Substitutions in a minibinder for orotidine 5'-phosphate decarboxylase

The target is orotidine 5'-phosphate decarboxylase from Actinomycetota: MSGDALTFGDRLVELAGKRGGRLCVGIDPHAALLKAWGLGVDVAGLRTFTQICVEAFKDTAALVKPQVAFYEAFGSQGFAVLEQAIADLRDAGALVVADAKRGDIGSTMAGYAAAWLDDSSPLCSDAVTVSPFLGYHSLDPVLDVAEATGRGVFVLAATSNPEGRQVQDTLNPRGVSTSQMMVDCAADSNASHGEQGSVGNVGVVVGATLDNPPALDRLNGPILMPGVGAQGGSARDVARIAGDCAHLVFPNISRGILKHGPDVEALRTAVAQAAGDFPVA

The starting design is a minibinder of 92 residues: SDDEREDRERRRLYRRLMRELREAIEIRDEQEFRRRARGIASRIFKGAQRYPRARAIFEEAKNAIIEILRQETREARLRIFDEALRRIRRLM

Co-folded model of the target and the binder:
Amino acid sequence: MSGDALTFGDRLVELAGKRGGRLCVGIDPHAALLKAWGLGVDVAGLRTFTQICVEAFKDTAALVKPQVAFYEAFGSQGFAVLEQAIADLRDAGALVVADAKRGDIGSTMAGYAAAWLDDSSPLCSDAVTVSPFLGYHSLDPVLDVAEATGRGVFVLAATSNPEGRQVQDTLNPRGVSTSQMMVDCAADSNASHGEQGSVGNVGVVVGATLDNPPALDRLNGPILMPGVGAQGGSARDVARIAGDCAHLVFPNISRGILKHGPDVEALRTAVAQAAGDFPVA
Amino acid sequence: SDDEREDRERRRLYRRLMRELREAIEIRDEQEFRRRARGIASRIFKGAQRYPRARAIFEEAKNAIIEILRQETREARLRIFDEALRRIRRLM
């Protein structure tokens, strides 16, 4: 990573240029994928799956997103696998976003910030996904650590699943959706970085299949965009939702790449191909 | 020399940032304090990247401001600030 790219946003865009595109590759050890790779649905299978993904993704992808839930399901042994994967990916120069979807208040949220973004933790990642259901400013403890470390936070704003509309499309008395409020709050968090010509540390999650996505033009932060391929989202959908912000959009592709495993070289080829569909301009 | 110039620059930056942090701790409005402290935290991080020979100083300052942000009282924040100043002075 260049020593002069300082924010998570700038570091991510720079690395995407070096690694062939704006791709976030997911490490999603579904039981069905473990079986498809000829592995057991157990800690040993989880470890082997994860090691293959690390080998394939550590130097081919700019952003790698392990899905924390699949590691949690195996308890402490699953977390041990996750800890090693995060360390190996980061040592190889990839940026890692832990898809942990944490959300709490006060000292509890500070605990999550320490776990996912602080150097003292074996789970320390380059970014973490967070839920703002308890209010955007309930996230203040993780936003504080992000600013102090140049690490990222992806706030759930408009998720790809249809059920999300019930909460995320609800309008406040001024007619502003919950999803738009979260994007606007993240934009406010990034404003001082924009004044300095930098991309900020605070990103959002916005799905690729949305009919009425929030406006992203003020955000000045990275955009994690799930729902490409497996949920029906196309590159054209990505471009439509991104608008003028395409340079900040990182489509998240998991199954479309992972289906090529367990062969490491096939996975590496799939990553390069997917990244090339979203070049840095 | 370039080393002496960098030492003067990083000492000037460090002193400015710690002065601003001390002032921020006195801010009564919690959201204004937090916004100001975040700006200082970002600048401390940038200092650590800009002046790698002084990384230890900026890392101590970073750890201090994170801990200050976790406190609920002015007194606790000032105690952490004073302890950090003493540790950093030994590094300079």
């Amino acid at each position: 990573m260049s020593g002069d790219a300082l924010t998570f946003g700038d570091r991510l865009v720079e690395l995407a240029g070096k690694r062939g595109g704006r791709l976030c590759v997911g490490i999603d050890p579904h039981a069905a994928l473990l079986k498809a790779w000829g592995l057991g649905v157990d800690v040993a299978g989880l470890r082997t799956f994860t090691q293959i993904c690390v080998e394939a993704f550590k130097d081919t992808a700019a952003l790698v997103k392990p899905q924390v839930a699949f590691y949690e399901a195996f308890g402490s042994q699953g977390f041990a696998v996750l800890e090693q994967a995060i360390a190996d990916l980061r040592d190889a120069g990839a940026l890692v976003v832990a898809d942990a979807k944490r959300g709490d208040i006060g000292s509890t949220m500070a605990g999550y910030a320490a776990a996912w973004l602080d150097d003292s933790s074996p789970l320390c990642s380059d970014a973490v996904t967070v839920s703002p259901f308890l209010g955007y400013h309930s996230l203040d403890p993780v936003l504080d650590v992000a600013e102090a470390t140049g690490r990222g936070v992806f706030v759930l704003a408009a998720t790809s699943n249809p059920e999300g509309r019930q909460v995320q499309d609800t309008l406040n008395p001024r007619g502003v959706s919950t999803s738009q409020m979260m994007v606007d709050c993240a934009a406010d968090s990034n404003a001082s970085h924009g004044e300095q010509g930098s991309v900020g540390n605070v990103g959002v999650v916005v799905g690729a299949t949305l009919d009425n996505p929030p406006a992203l033009d003020r955000l000045n932060g990275p955009i994690l965009m799930p729902g490409v391929g497996a949920q029906g989202g196309s590159a054209r959908d990505v471009a439509r939702i991104a608008g003028d912000c395409a340079h900040l959009v990182f489509p998240n592709i998991s199954r479309g790449i992972l289906k090529h495993g367990p062969d490491v070289e096939a996975l590496r080829t799939a990553v390069a191909q997917a990244a090339g569909d979203f070049p840095v301009a | 020399s370039d080393d002496e110039r960098e030492d003067r620059e990083r000492r000037r930056l460090y002193r400015r940032l710690m002065r601003e942090l001390r002032e921020a701790i006195e801010i009564r409005d919690e959201q204004e304090f937090r916004r100001r402290a975040r700006g200082i935290a970002s600048r401390i991080f940038k200092g650590a990247q800009r002046y790698p020979r002084a990384r230890a100083i900026f890392e101590e300052a970073k750890n201090a401001i994170i801990e200050i942000l976790r406190q609920e009282t002015r007194e606790a924040r000032l105690r952490i600030f004073d302890e950090a100043l003493r540790r950093i002075r030994r590094l300079m």

The site on the target includes an acidic helical surface (D140, D144, E147), the small residues that follow it (A148, T149, G150), and the loop residues L6 and D119. The binder meets it with helices 2 and 3. All structures and outcomes here are computed, and nothing is measured. Each variant carries substitutions in the binder and is compared with the best design so far, the incumbent.

1. Q: What would you expect Q31E/R38V/F45H to do to binding? A: Greatly weaken it, according to the prediction. All three positions lie on helix 2. Binder Q31 grazes target H137 and D140, R38 forms salt bridges with target D140 and D144, and F45 rests against target L6, A148, T149 and G150. The variant has no reliable placement. Trading positive charge for negative beside an acidic surface may be harmful, but the three effects cannot be separated here.

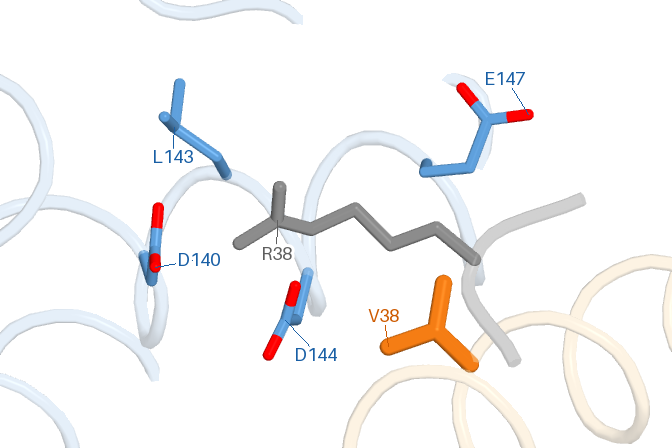
R38V is shown with target D140, L143, D144 and E147, with the old side chain gray, the new one orange and the target's residues blue. Dashes in these pictures mark polar contacts in a single prediction; some don't hold up in repeat predictions, and the text doesn't count them.

2. Q: Would R38P disrupt binding to the target? A: Yes, predicted binding is severely disrupted. Besides its salt bridges, binder R38 hydrogen-bonds to the backbone of target D140 and lies along target L143, D144 and E147. Proline can replace none of the polar contacts and may also distort helix 2. No dependable complex emerges.

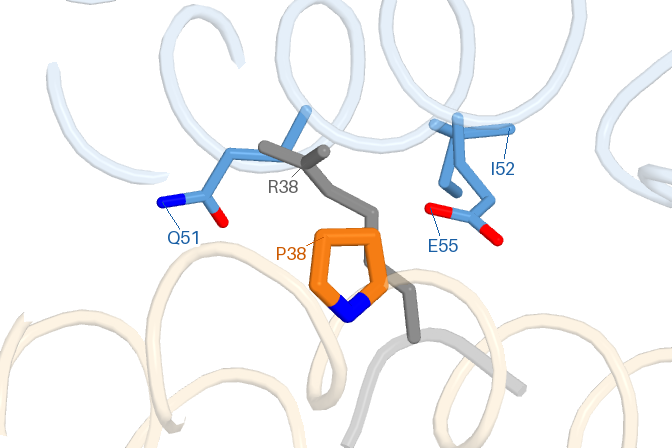
R38P is shown with target Q51, I52 and E55, the old binder overlaid on the new pose.

3. Q: Does R34Y/A37M/I66Y compromise binding relative to the incumbent? A: Yes, badly, in the model, and its position on the target becomes uncertain. Binder R34 on helix 2 normally pairs with target D144, nearby A37 has no lasting contact, and I66 on helix 3 touches target A148. Lost charge or added bulk could each be responsible.

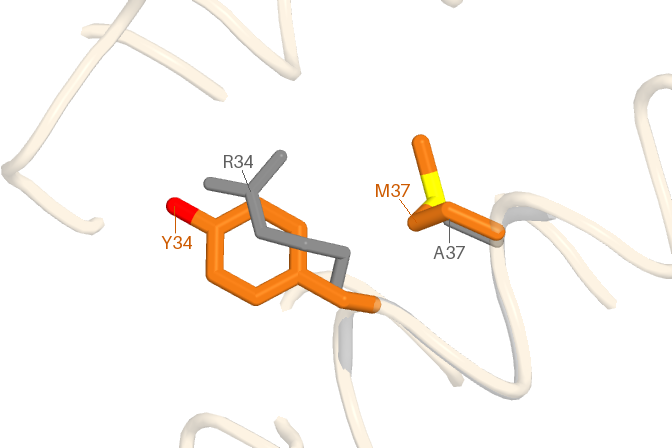
R34Y and A37M are shown with the old binder overlaid on the new pose.

4. Q: What, if anything, should R38N do to binding strength? A: It is predicted to weaken it sharply, leaving no convincing bound arrangement. Asparagine can donate hydrogen bonds, but it is short and neutral. Polarity alone seems a poor replacement for arginine's charged reach toward target D140 and D144.

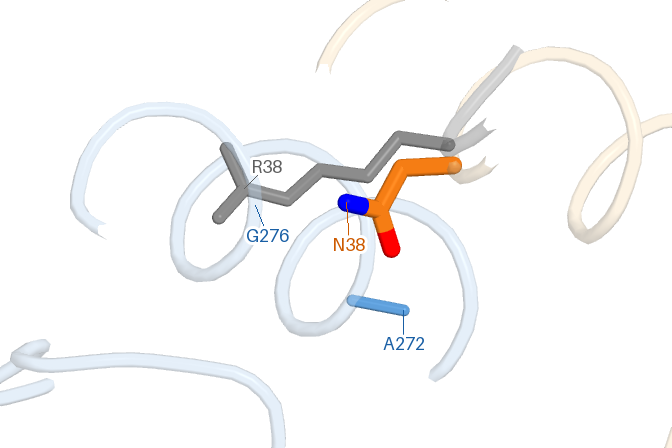
R38N is shown with target A272 and G276, the old binder overlaid on the new pose.

5. Q: Would I66F disrupt binding? A: Yes, modelled binding suffers greatly. Binder I66 fits against target A148, whereas the phenylalanine variant cannot be placed with confidence. Both side chains are hydrophobic, so the likely problem is shape: a rigid ring may need more room than this spot allows.

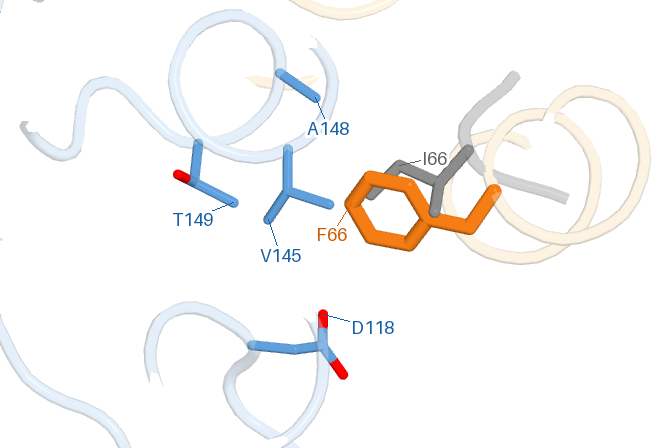
I66F is shown with target D118, V145, A148 and T149.

6. Q: Does K46S compromise binding? A: No, it is predicted to roughly match the incumbent, which stays. On helix 2, binder K46 leans on target L6 and hydrogen-bonds to target Q196, while serine only brushes L6. The salt bridge from binder K62 to target D119 also disappears. Neither polar link appears essential, perhaps because water can satisfy these groups instead.

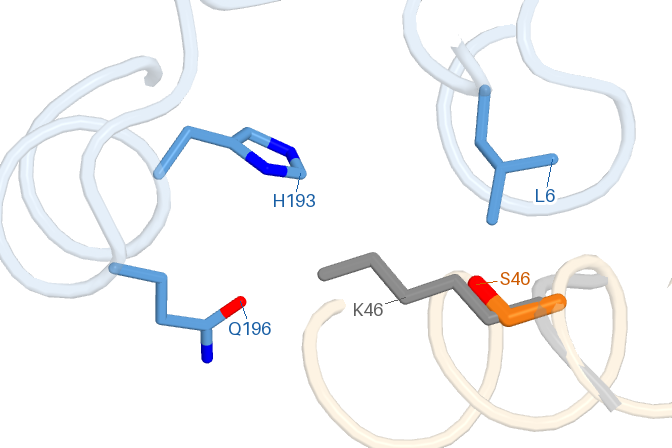
K46S is shown with target L6, H193 and Q196.

7. Q: How would you expect R70F to affect binding? A: It probably weakens it, by the model's estimate. Binder R70 on helix 3 skims target A114, and phenylalanine settles against target G106, S107 and A110. The added packing does not explain the decline, though losing a positive charge near an acidic site might.

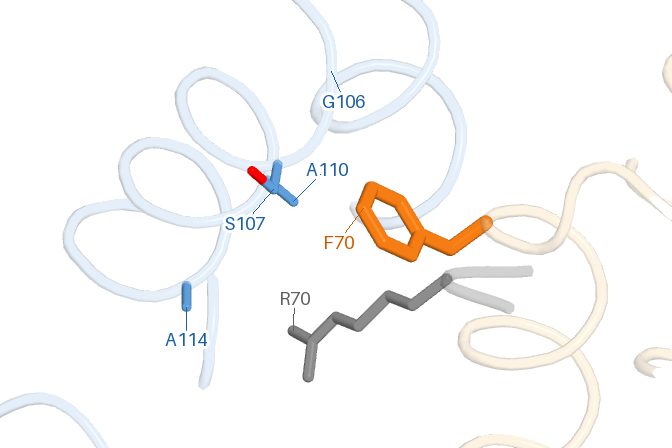
R70F is shown with target G106, S107, A110 and A114.

8. Q: Would R38M disrupt binding? A: Yes, the computed loss is large, and the binder's placement is doubtful. Methionine resembles arginine's long, flexible stem but cannot form salt bridges with target D140 and D144. This suggests that the charged tip is what this position needs.

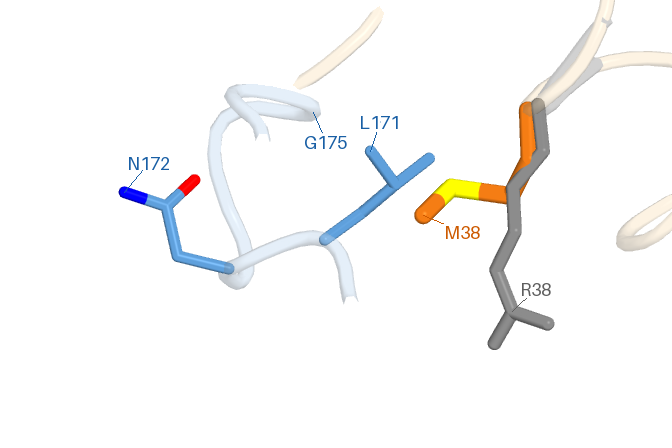
R38M is shown with target L171, N172 and G175, the old binder overlaid on the new pose.

9. Q: Does F45Y compromise binding relative to the incumbent? A: No, it is a large predicted improvement and becomes the incumbent. Tyrosine preserves the ring's contacts with target L6, A148, T149 and G150 and adds a hydrogen bond to the backbone of L6. The gain plausibly comes from a hydroxyl that finds a partner while the ring stays seated.

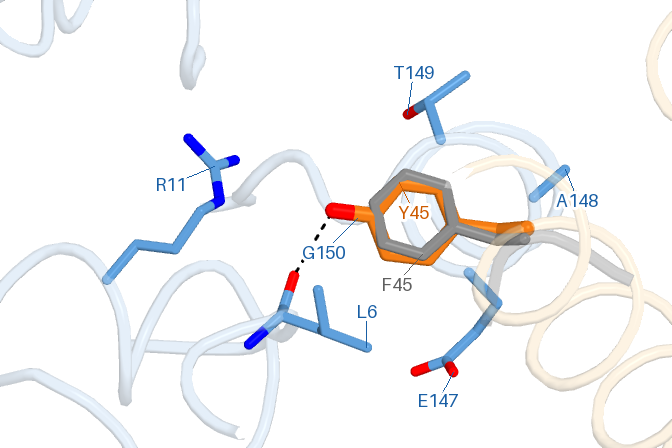
F45Y is shown with target L6, R11, E147, A148, T149 and G150.

10. Q: What would you expect from L69F? A: Stronger binding is predicted, so it joins F45Y in the incumbent. From helix 3, both leucine and phenylalanine press against target D144. The broader ring may cover that surface better, but no new contact partner accounts for the gain.

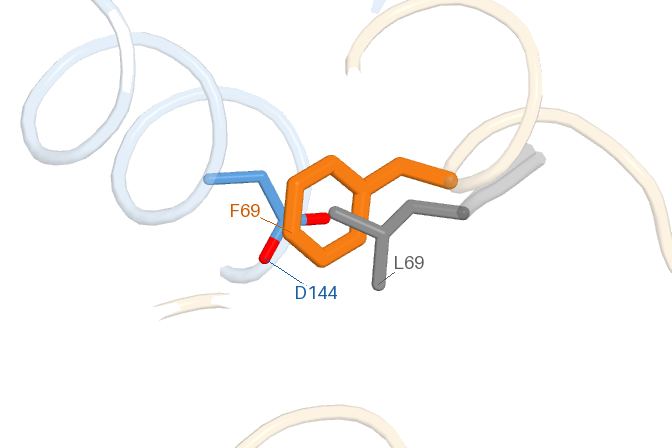
L69F is shown with target D144.

11. Q: Would F69Y disrupt binding? A: Yes, predicted binding falls steeply. Tyrosine still lies against target D144, but binder R38 loses its hydrogen bond to the backbone of target D140. A hydroxyl that finds a partner at binder position 45 gains none here, and may instead disturb the arginine's network.

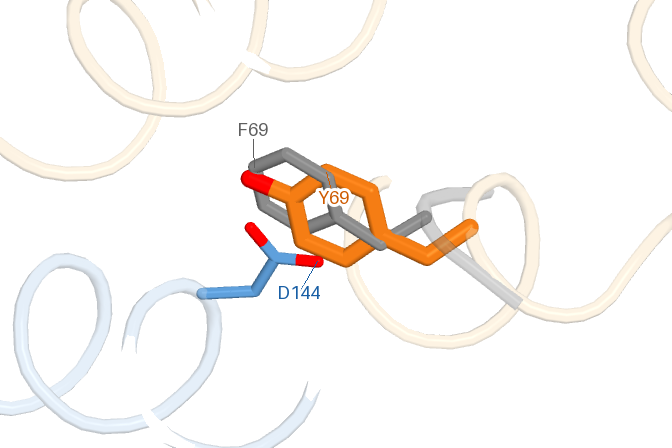
F69Y is shown with target D144.

12. Q: Does A84G compromise binding? A: No, computed binding is about the same, and the incumbent is retained. Binder position 84 is on helix 4, where neither residue keeps contact with the target. Glycine often destabilizes helices, but no clear cost appears here.

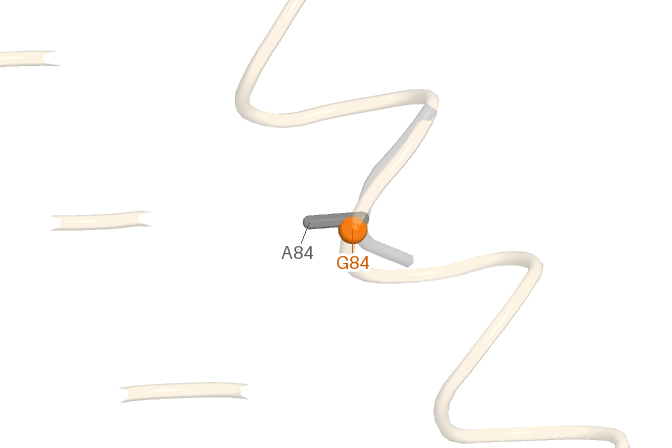
A84G is shown with no target residue close enough to draw.

13. Q: With binder Y45 and F69 in place, what should R38M do to binding? A: Again it is expected to weaken it greatly. Without the arginine that engages target D140 and D144, no trustworthy pose is found. The two aromatic substitutions apparently cannot compensate for that loss.

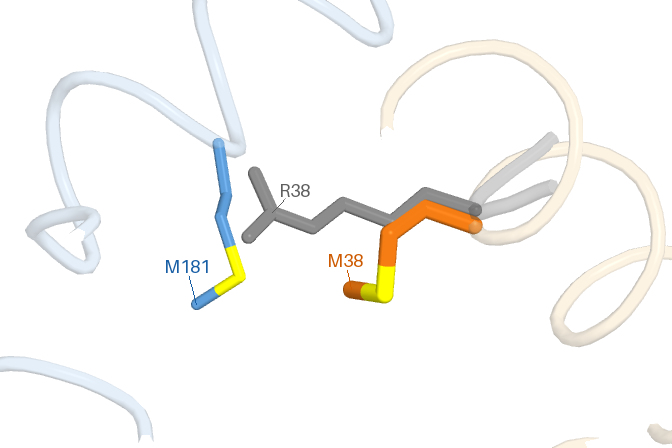
R38M is shown with target M181, the old binder overlaid on the new pose.

14. Q: Would R38Y disrupt binding? A: Yes, severely, in the prediction, with no well-defined complex. Tyrosine offers bulk and a hydrogen-bond donor, but no positive charge for target D140 and D144. Every replacement tried at binder position 38 shares that lack, making it a likely common cause.

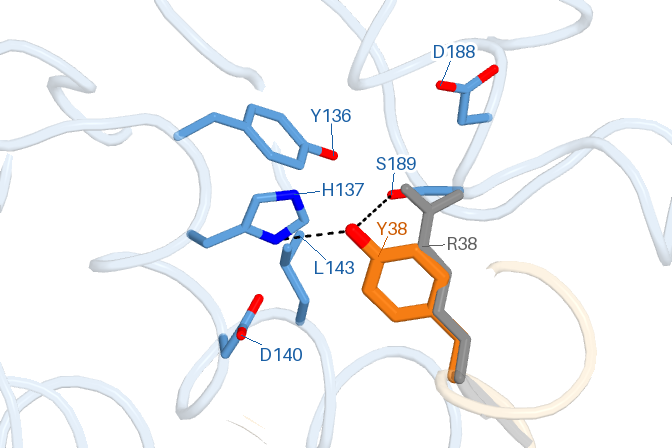
R38Y is shown with target Y136, H137, D140, L143, D188 and S189, the old binder overlaid on the new pose.

15. Q: Does A41V/Y45F/F69A compromise binding? A: Yes, modelled binding is far worse, and the docking is unreliable. Binder A41 on helix 2 sits against target A148, where valine may be crowded. Y45F removes the hydroxyl that bonds to target L6, and F69A removes the ring beside target D144. Variant 9 suggests that Y45F contributes, but the shares of the other two are unknown.

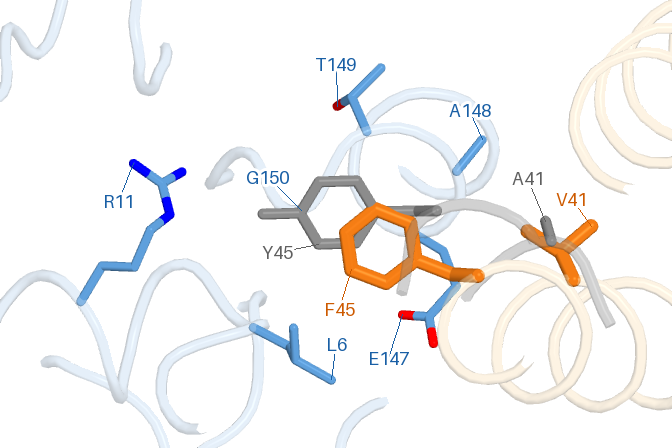
Y45F and A41V are shown with target L6, R11, E147, A148, T149 and G150.

16. Q: What would you expect R15E/G39V/A84G to do to binding? A: Strengthen it, the model predicts, and all three substitutions are carried forward. On helix 2, binder G39 has no stable contact, while valine lightly touches target S192 and might also stiffen the helix. Binder positions 15 (helix 1) and 84 make no persistent contact before or after. A84G alone changes little, which points toward the other two, but these sparse contacts do not settle the cause.

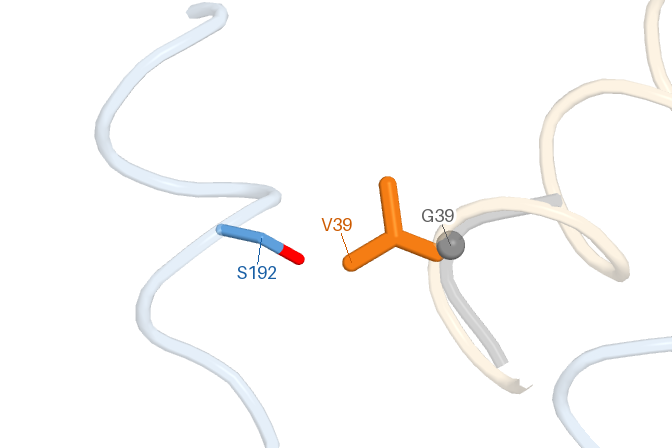
G39V is shown with target S192.

The best design overall carries R15E/G39V/F45Y/L69F/A84G and is predicted to bind far better than the start, with a confidently modelled interface: SDDEREDRERRRLYERLMRELREAIEIRDEQEFRRRARVIASRIYKGAQRYPRARAIFEEAKNAIIEIFRQETREARLRIFDEGLRRIRRLM

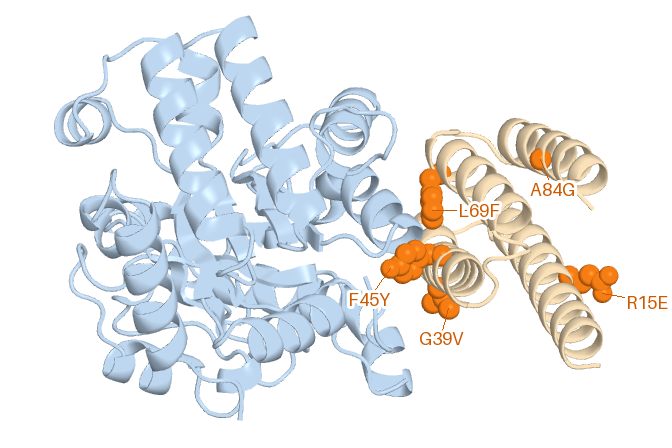
The whole final complex is shown with the target pale blue, the binder pale orange and the side chains that differ from the start as orange spheres.

For this target, the predictions favor arginine at binder position 38, where it pairs with target D140 and D144 and bonds to the D140 backbone. In the final design, binder R34 engages the same acids and binder Q31 hydrogen-bonds to target H137 and D140, although neither is tested alone. The predictions also favor tyrosine at binder position 45, reaching the backbone of target L6, and phenylalanine at 69, against target D144. Around target A148 they support keeping binder I66 and, less certainly, the small A41. Binder position 46 tolerates serine, and R15E/G39V/A84G is favored as a set.

The binder substitutions to avoid, by these predictions, are neutral residues at 38, aromatic rings at 66, tyrosine at 69 and phenylalanine at 70. The site appears to want positive charge facing its acids, hydrophobic side chains sized to the available space, and a ring hydroxyl where it has a partner.